# Antibody mutations at the surface of a PadR family regulator

The target was a PadR family transcriptional regulator from Brochothrix thermosphacta.

Target sequence: MESELKISSQMLKGILEGCILIVISRETVYGYEMNKKLQAFGFSPLSEGTIYPLLLKLQNKGLIESEQRLSPDGPKRKYFSLSDTGQVECERFIQQWRILRHSVDQLIEGGGSCDEGTNS

Starting antibody Fv, numbered sequentially along each chain: VH: QVQLVQSGAEVKKPGSSVKVSCKASGGNVDSSTISWVRQAPGQGLEYLGWINMGNGILKYNEKFKGRVTITADKSTSTAYMELSSLRSEDTAVYYCARDQQIGNTRTQLAYWGQGTMVTVSS VL: DVVMTQSPLSLPVTLGQPASISCRSSQSLLQNNFVTMLYWFQQRPGQSPRRLIYKVSNRDSGVPDRFSGSGSGTDFTLKISRVEAEDVGVYYCMQHVGTINTFGQGTKLEIK

Predicted structure:
């Protein structure tokens, strides 16, 4: 019986777009696979009602492009890739994340009284 | 019918700045990317950077970090490139170029401006 | 940075004979979108560059069919099946793997 700490939807709200860009930067993917790709990196299952609007939003911003191709499974599917502006935004997100991660980690290490009960 | 018209030739002194304009017309300018490329006399092509006219996202070649500024005015469909702290080695023809959408993808540097000669001399 | 290396840098050719220009990249141009973004440009004397080929082998509109591009990975070739006088100029390859493109050094094609 393992309890599993889930990242709140509020915390995810700011980062999912960046995470989607990272997945797409590594390989051309079709939309059905996005949730599986994110789960492979430890994200909790997300509803299609969460993923699809984000893909549409990124496409409307000009950050990702889509193309229909024959899938390995036979039918045509909508595949996504980064535009040039999407690549820039992906790199920017990674840099911003590294800064934020470092800052939060320093706060925790610098005297986080909240973590004293968990250090054993 | 896609057309890119650049501002005229300039003669500048070392240490000054130059700002070259590139007015785009024809096709869907609002979604296009305008790139800047230069060519020193007798030399090859060197990429400076680009700006997307639709979302304003831009990228610079790190070689020119701090000296090049690329901007756009959507209302006039005009991109600008400004190079500061000019040196004699910046003497070159400066080109703007525009991407083209073919199918669902964009291809680079499909249409070129006429070039703007910038001469840096004492 | 992706370095693009062309050979030869100078290419004297007899009218009506074939010409071949090689371009090698410092890393594979086959990327995560499964499309190779390799371009060829022609610059005639005193003119702006003109795109000839996009995505390795696709000719732009108005480019004569005597021009063809081929290659994959790190090795690419531009061929002119029968050189004409109007083909004189400098030819550049260009990569579009990252967000900043880089050009080869150029190959100057001249008529012997």

All structures were computed, and every effect on binding was estimated from those models rather than measured.

## The loops around target Glu65 and Glu67

The first candidate changed VH arginine 106 to tyrosine and VL valine 35 to asparagine. It was predicted to bind far better and became the template, the design on which further mutations were made. VH Arg106 had only grazed target Glu65, whereas the tyrosine packed against it. VL Val35 had lacked a stable partner, but the asparagine's polar amide hydrogen-bonded to target Glu67 and Arg69.

Elsewhere, VH Asn104 gained packing against target Gln59 and hydrogen bonds to target Ser66, while VH Asn55 let go of target Thr85. Both mutations plausibly helped, though their shares could not be separated.

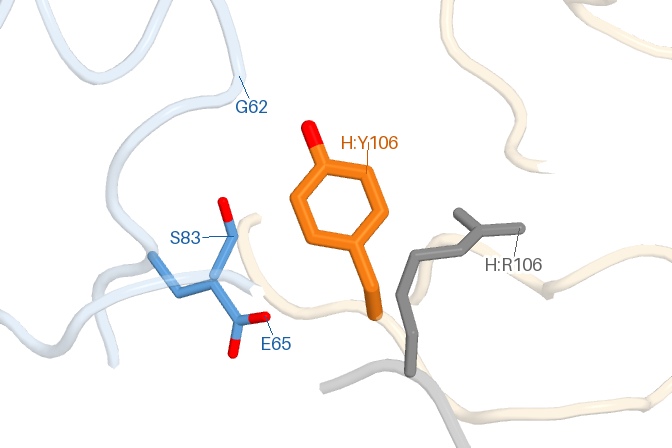
VH arginine 106 to tyrosine beside target Gly62, Glu65 and Ser83, with the old side chain gray, the new one orange and target residues blue. The close-ups each come from a single predicted structure, whose polar contacts are dashed; a bond that most other predictions lack is treated as absent in the text.

Mutating VH threonine 105 to glutamate made the modelled interaction much weaker. The threonine had rested against target Glu65. The glutamate lay against target Glu67 instead, bringing two negative charges together, so repulsion was a likely cause. VL Asn32 also lost contacts with target Ile24 and Glu27, and VL Phe34 came away from target Glu67.

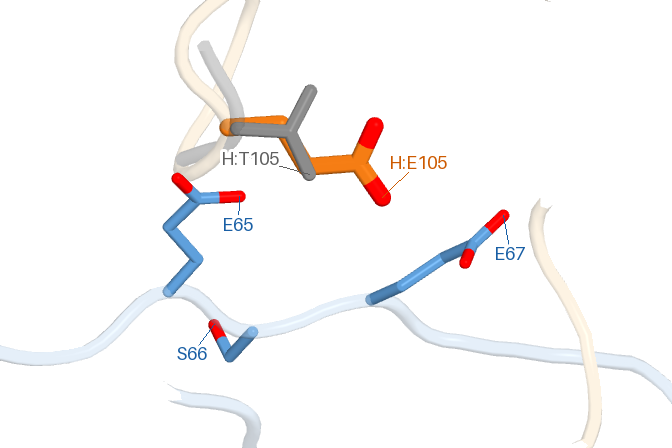
VH threonine 105 to glutamate, with target Glu65, Ser66 and Glu67.

The next candidate combined VH tyrosine 106 to phenylalanine with VL phenylalanine 34 to arginine, and predicted affinity decreased. VH Phe106 still packed against target Glu65, adding a backbone hydrogen bond to it and contacts with target Gly62 and Ser83. The larger change was in VL, where Phe34 had nestled among target Thr28, Glu67, Arg69 and Tyr79, its backbone hydrogen-bonded to Arg69. The arginine exchanged all this for a hydrogen bond to the backbone of target Ser83 and a salt bridge with target Asp84. These links probably did not repay the lost aromatic packing.

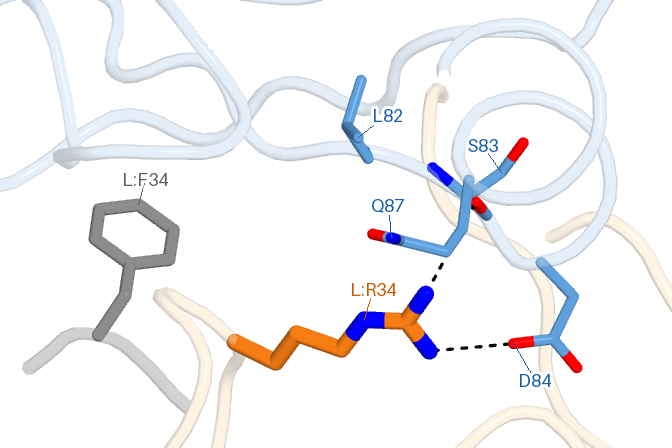
VL phenylalanine 34 to arginine near target Leu82, Ser83, Asp84 and Gln87, with the old binder overlaid on the new pose.

On the same template, VL phenylalanine 34 to proline was predicted to be harmful. Proline kept only the contact with target Thr28, and neighboring VL Asn32 lost its hold on target Ile24 and Glu27. New contacts from VH Tyr106 and VL Asn35 did not make up the difference. Proline has a much smaller ring and restricts the backbone, so it likely could not reproduce phenylalanine's fit.

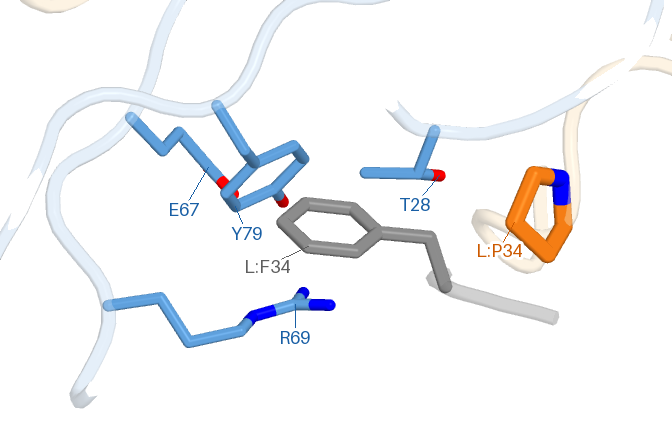
VL phenylalanine 34 to proline, with target Thr28, Glu67, Arg69 and Tyr79.

## The target helix from Asp84 to Glu91

With VH lysine 59 to arginine and VL glutamine 31 to lysine, the modelled interaction got stronger, and this candidate became the template. VH Lys59 had touched target Val88 and formed a salt bridge with target Glu91; the arginine showed just the salt bridge. VL position 31 had no consistent target contact before or after. Arginine's broad charged group can pair well with a carboxylate, but the contacts did not explain the gain.

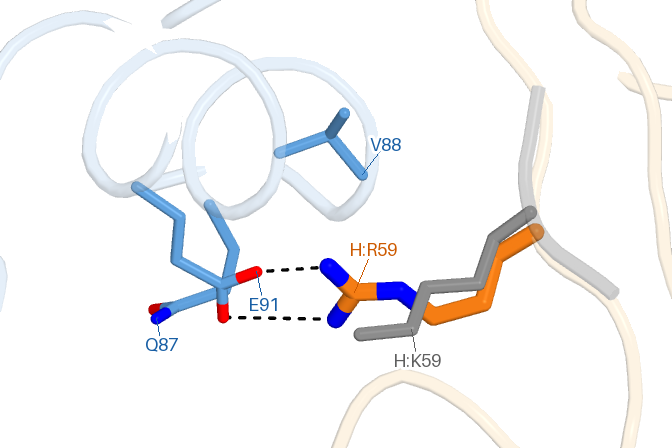
VH lysine 59 to arginine, with target Gln87, Val88 and Glu91.

Another candidate paired VH arginine 59 to lysine with VL asparagine 35 to proline. Predicted affinity fell sharply. No reliable placement of the antibody emerged, so new contacts could not be read. Lysine had already bridged to target Glu91 in earlier designs, which made the proline the likelier culprit: it lacks the amide with which VL Asn35 had bonded to target Glu67 and Arg69, and it may have distorted the loop.

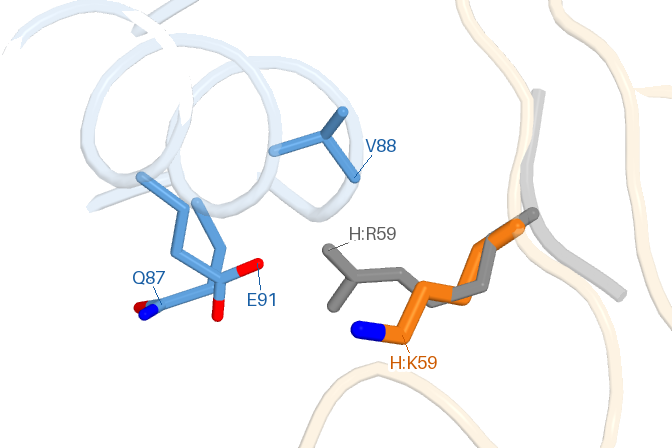
VH arginine 59 to lysine, with target Gln87, Val88 and Glu91.

Changing VH isoleucine 57 to methionine and VL threonine 99 to arginine left predicted affinity about the same, and the template was kept. The methionine preserved the isoleucine's packing against target Thr85, Val88 and Glu89 and also reached target Leu63. VL Thr99 had touched target Asp84 and Gln87, while the arginine found no lasting partner. A gain may have offset a loss, or neither mutation mattered much.

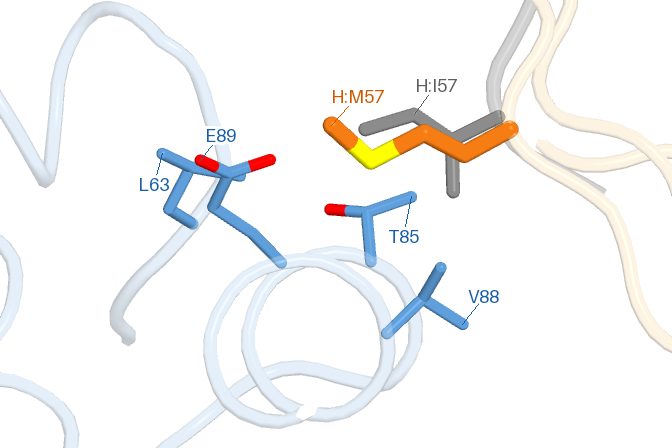
VH isoleucine 57 to methionine, with target Leu63, Thr85, Val88 and Glu89.

VH glutamine 108 to lysine was predicted to be helpful and was carried into the template. The glutamine had only brushed target Asp84, whereas the lysine formed a salt bridge with it. VH Asp99 now also sat near that aspartate, a normally unfavorable pairing of like charges, but the new bridge apparently outweighed any cost. Because this mutation came alone, the gain could be assigned to it.

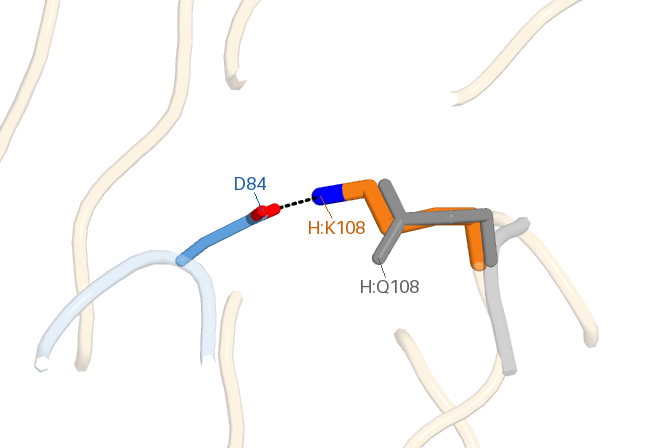
VH glutamine 108 to lysine, with target Asp84.

## Across the target's strand and helix

A candidate carrying VH threonine 105 to isoleucine and VH tyrosine 106 to phenylalanine was predicted to bind about as well as the template, which stayed in place. Isoleucine leaned on target Glu65 as threonine had. Phenylalanine retained the tyrosine's contacts with target Gly62, Glu65 and Ser83 and added a backbone hydrogen bond to Glu65. Both mutations removed a hydroxyl while keeping a similar shape, suggesting that neither hydroxyl was essential.

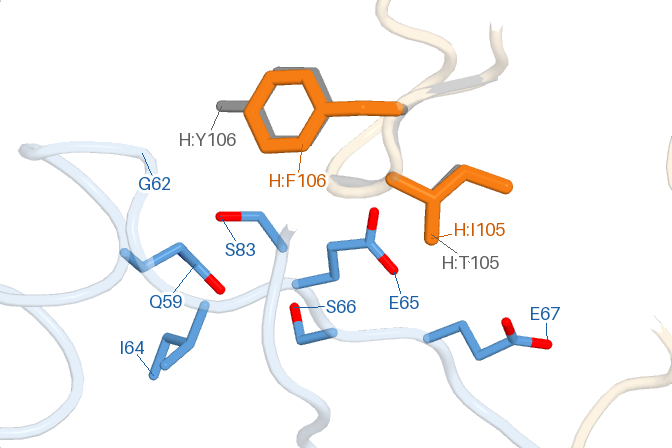
VH threonine 105 to isoleucine and tyrosine 106 to phenylalanine, with target residues including Gly62, Glu65 and Ser83.

Next came VH tryptophan 50 to arginine with VL lysine 55 to aspartate, a pair predicted to be very harmful. The modelling gave no trustworthy arrangement of the complex. In the template, VH Trp50 had covered target Asp84, Thr85 and Val88, while VL Lys55 had just reached target Glu67. Losing the broad ring could have been damaging, as could placing an acid near that glutamate.

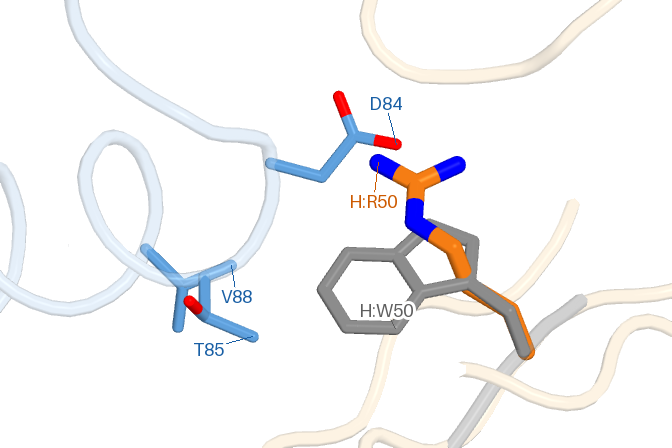
VH tryptophan 50 to arginine near target Asp84, Thr85 and Val88, with the variant overlaid on the earlier design's pose.

When VH threonine 105 to arginine was combined with VH tyrosine 106 to glycine, the modelled interaction got weaker. VH position 105 traded its contact with target Glu65 for packing and a salt bridge with target Glu67. The glycine offered only a backbone hydrogen bond to target Glu65, leaving none of the ring's packing, and VH Asn104 lost contact with target Gln59. The missing ring probably cost more than the charge pair returned.

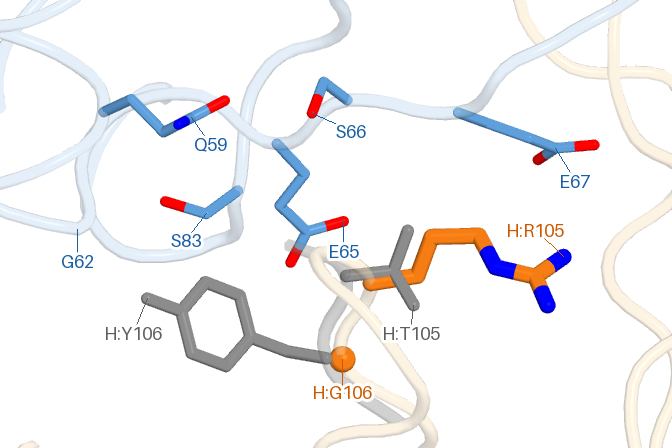
VH threonine 105 to arginine and tyrosine 106 to glycine, with target residues including Gly62, Glu65, Glu67 and Ser83.

Pairing VH arginine 59 to glutamate with VH threonine 105 to arginine gave a candidate predicted to bind far worse. VH Arg105 again bridged to target Glu67, this time keeping the contact with target Glu65. VH Glu59 still touched target Val88, as the arginine did in this template, but the salt bridge to target Glu91 was gone. That charge reversal was the likelier cause, although VH Arg105 was never tested alone.

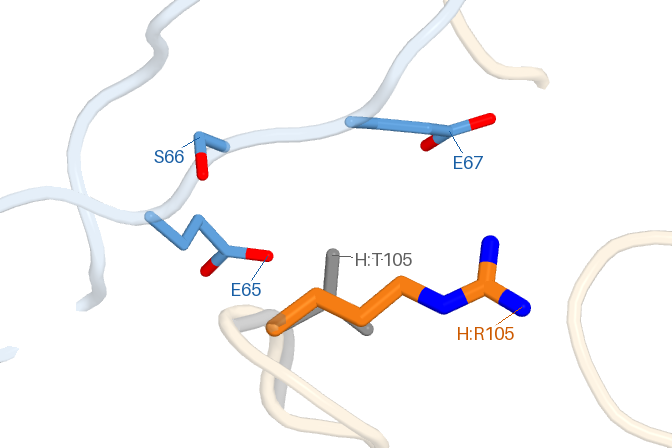
VH threonine 105 to arginine, with target Glu65, Ser66 and Glu67.

## Where VH and VL meet over the helix

VH isoleucine 57 to valine was predicted to be harmless but brought no clear gain, so it was not kept. The smaller side chain still lay against target Thr85 and Val88 and also touched target Glu89. Nearby, VH Asn52 switched from packing against target Thr85 to hydrogen-bonding with it. Together with the methionine result, this suggested that VH position 57 accepted hydrophobic side chains of several shapes.

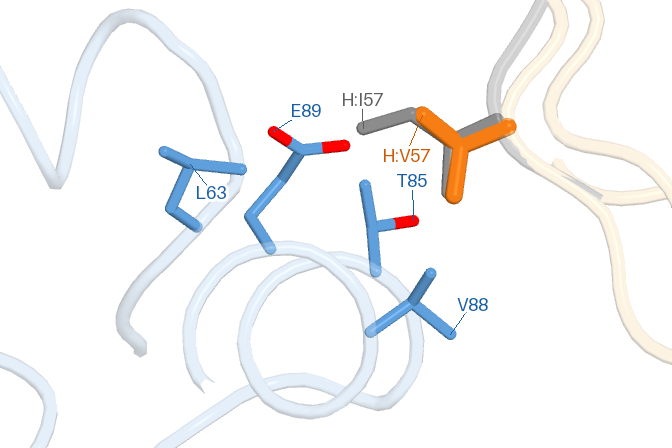
VH isoleucine 57 to valine, with target Leu63, Thr85, Val88 and Glu89.

With VH tryptophan 50 to threonine and VL threonine 99 to tyrosine, predicted affinity decreased greatly. VH Thr50 held none of the tryptophan's contacts with target Asp84, Thr85 and Val88. VL Tyr99 only skimmed target Gln87 and Glu91, where threonine had packed against target Asp84 and Gln87. VH Thr105 and VL His96 lost packing too. Since an earlier candidate had shed the VL Thr99 contacts without net harm, the missing tryptophan was the stronger suspect, though the bulky tyrosine may have contributed.

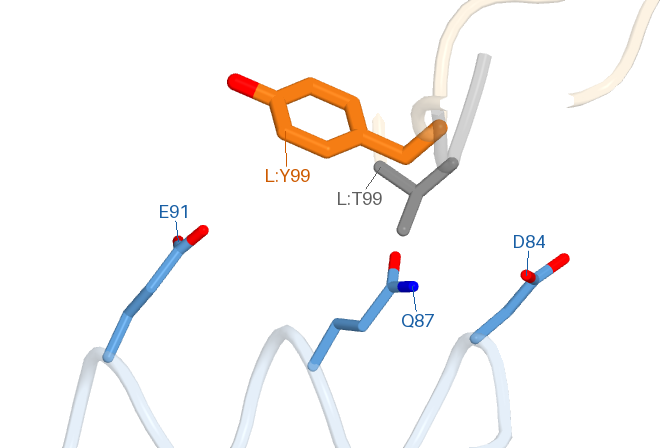
VL threonine 99 to tyrosine, with target Asp84, Gln87 and Glu91.

A candidate with VH tyrosine 106 to serine and VL histidine 96 to serine was predicted to bind worse. VH Ser106 hydrogen-bonded to target Glu65 through both backbone and side chain but lost the ring's packing. VL His96 had packed against target Asp84 and hydrogen-bonded to it, and its replacement did neither. VH Asp99 was no longer close to that aspartate, yet any relief was apparently too small to cover the loss of two rings.

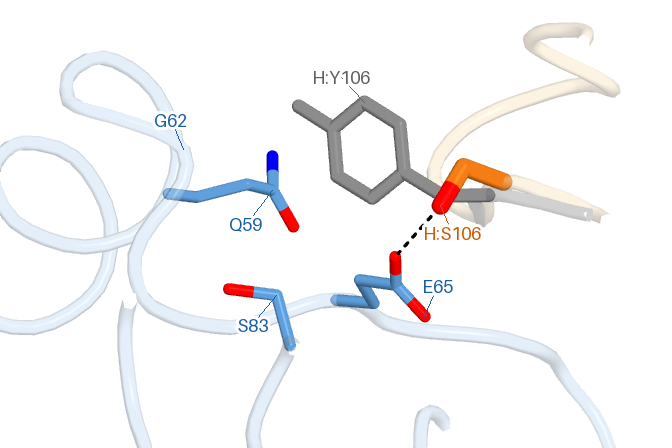
VH tyrosine 106 to serine, with target Gln59, Gly62, Glu65 and Ser83.

## The interface as a whole

The best design was the template that emerged from VH glutamine 108 to lysine. It differed from the start by VH Arg59, Tyr106 and Lys108 and VL Lys31 and Asn35. Its interface was modelled with confidence, and it was predicted to bind far better than the starting antibody.

Its sequence: VH: QVQLVQSGAEVKKPGSSVKVSCKASGGNVDSSTISWVRQAPGQGLEYLGWINMGNGILRYNEKFKGRVTITADKSTSTAYMELSSLRSEDTAVYYCARDQQIGNTYTKLAYWGQGTMVTVSS VL: DVVMTQSPLSLPVTLGQPASISCRSSQSLLKNNFNTMLYWFQQRPGQSPRRLIYKVSNRDSGVPDRFSGSGSGTDFTLKISRVEAEDVGVYYCMQHVGTINTFGQGTKLEIK

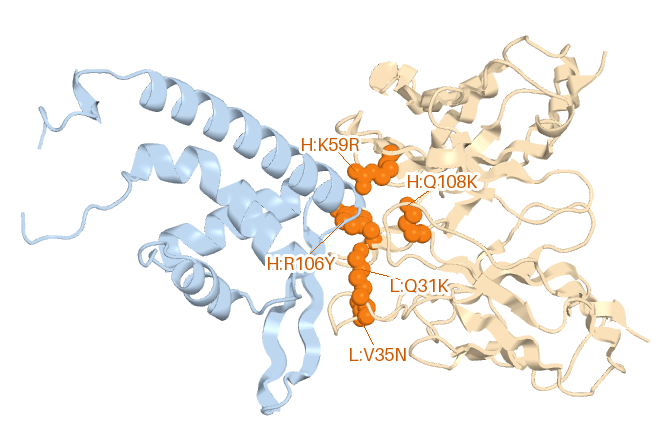
The whole final complex, with the target pale blue, the binder pale orange and side chains that differ from the start as orange spheres.

Along the target helix, the predictions favored positive side chains facing the acids: VH Lys108 at target Asp84 and VH Arg59 at target Glu91. They also favored keeping the broad ring of VH Trp50 and the hydrogen-bonding VL His96, though only paired mutations tested these two. VH position 57 tolerated isoleucine, valine or methionine.

Around the target's strands, the predictions favored aromatic rings at VH position 106 and VL position 34, asparagine at VL position 35 to bond with target Glu67 and Arg69, and a neutral, branched residue at VH position 105. They argued against glutamate at VH positions 59 and 105, proline at VL positions 34 and 35, and giving up an aromatic contact in exchange for a new salt bridge or hydrogen bond.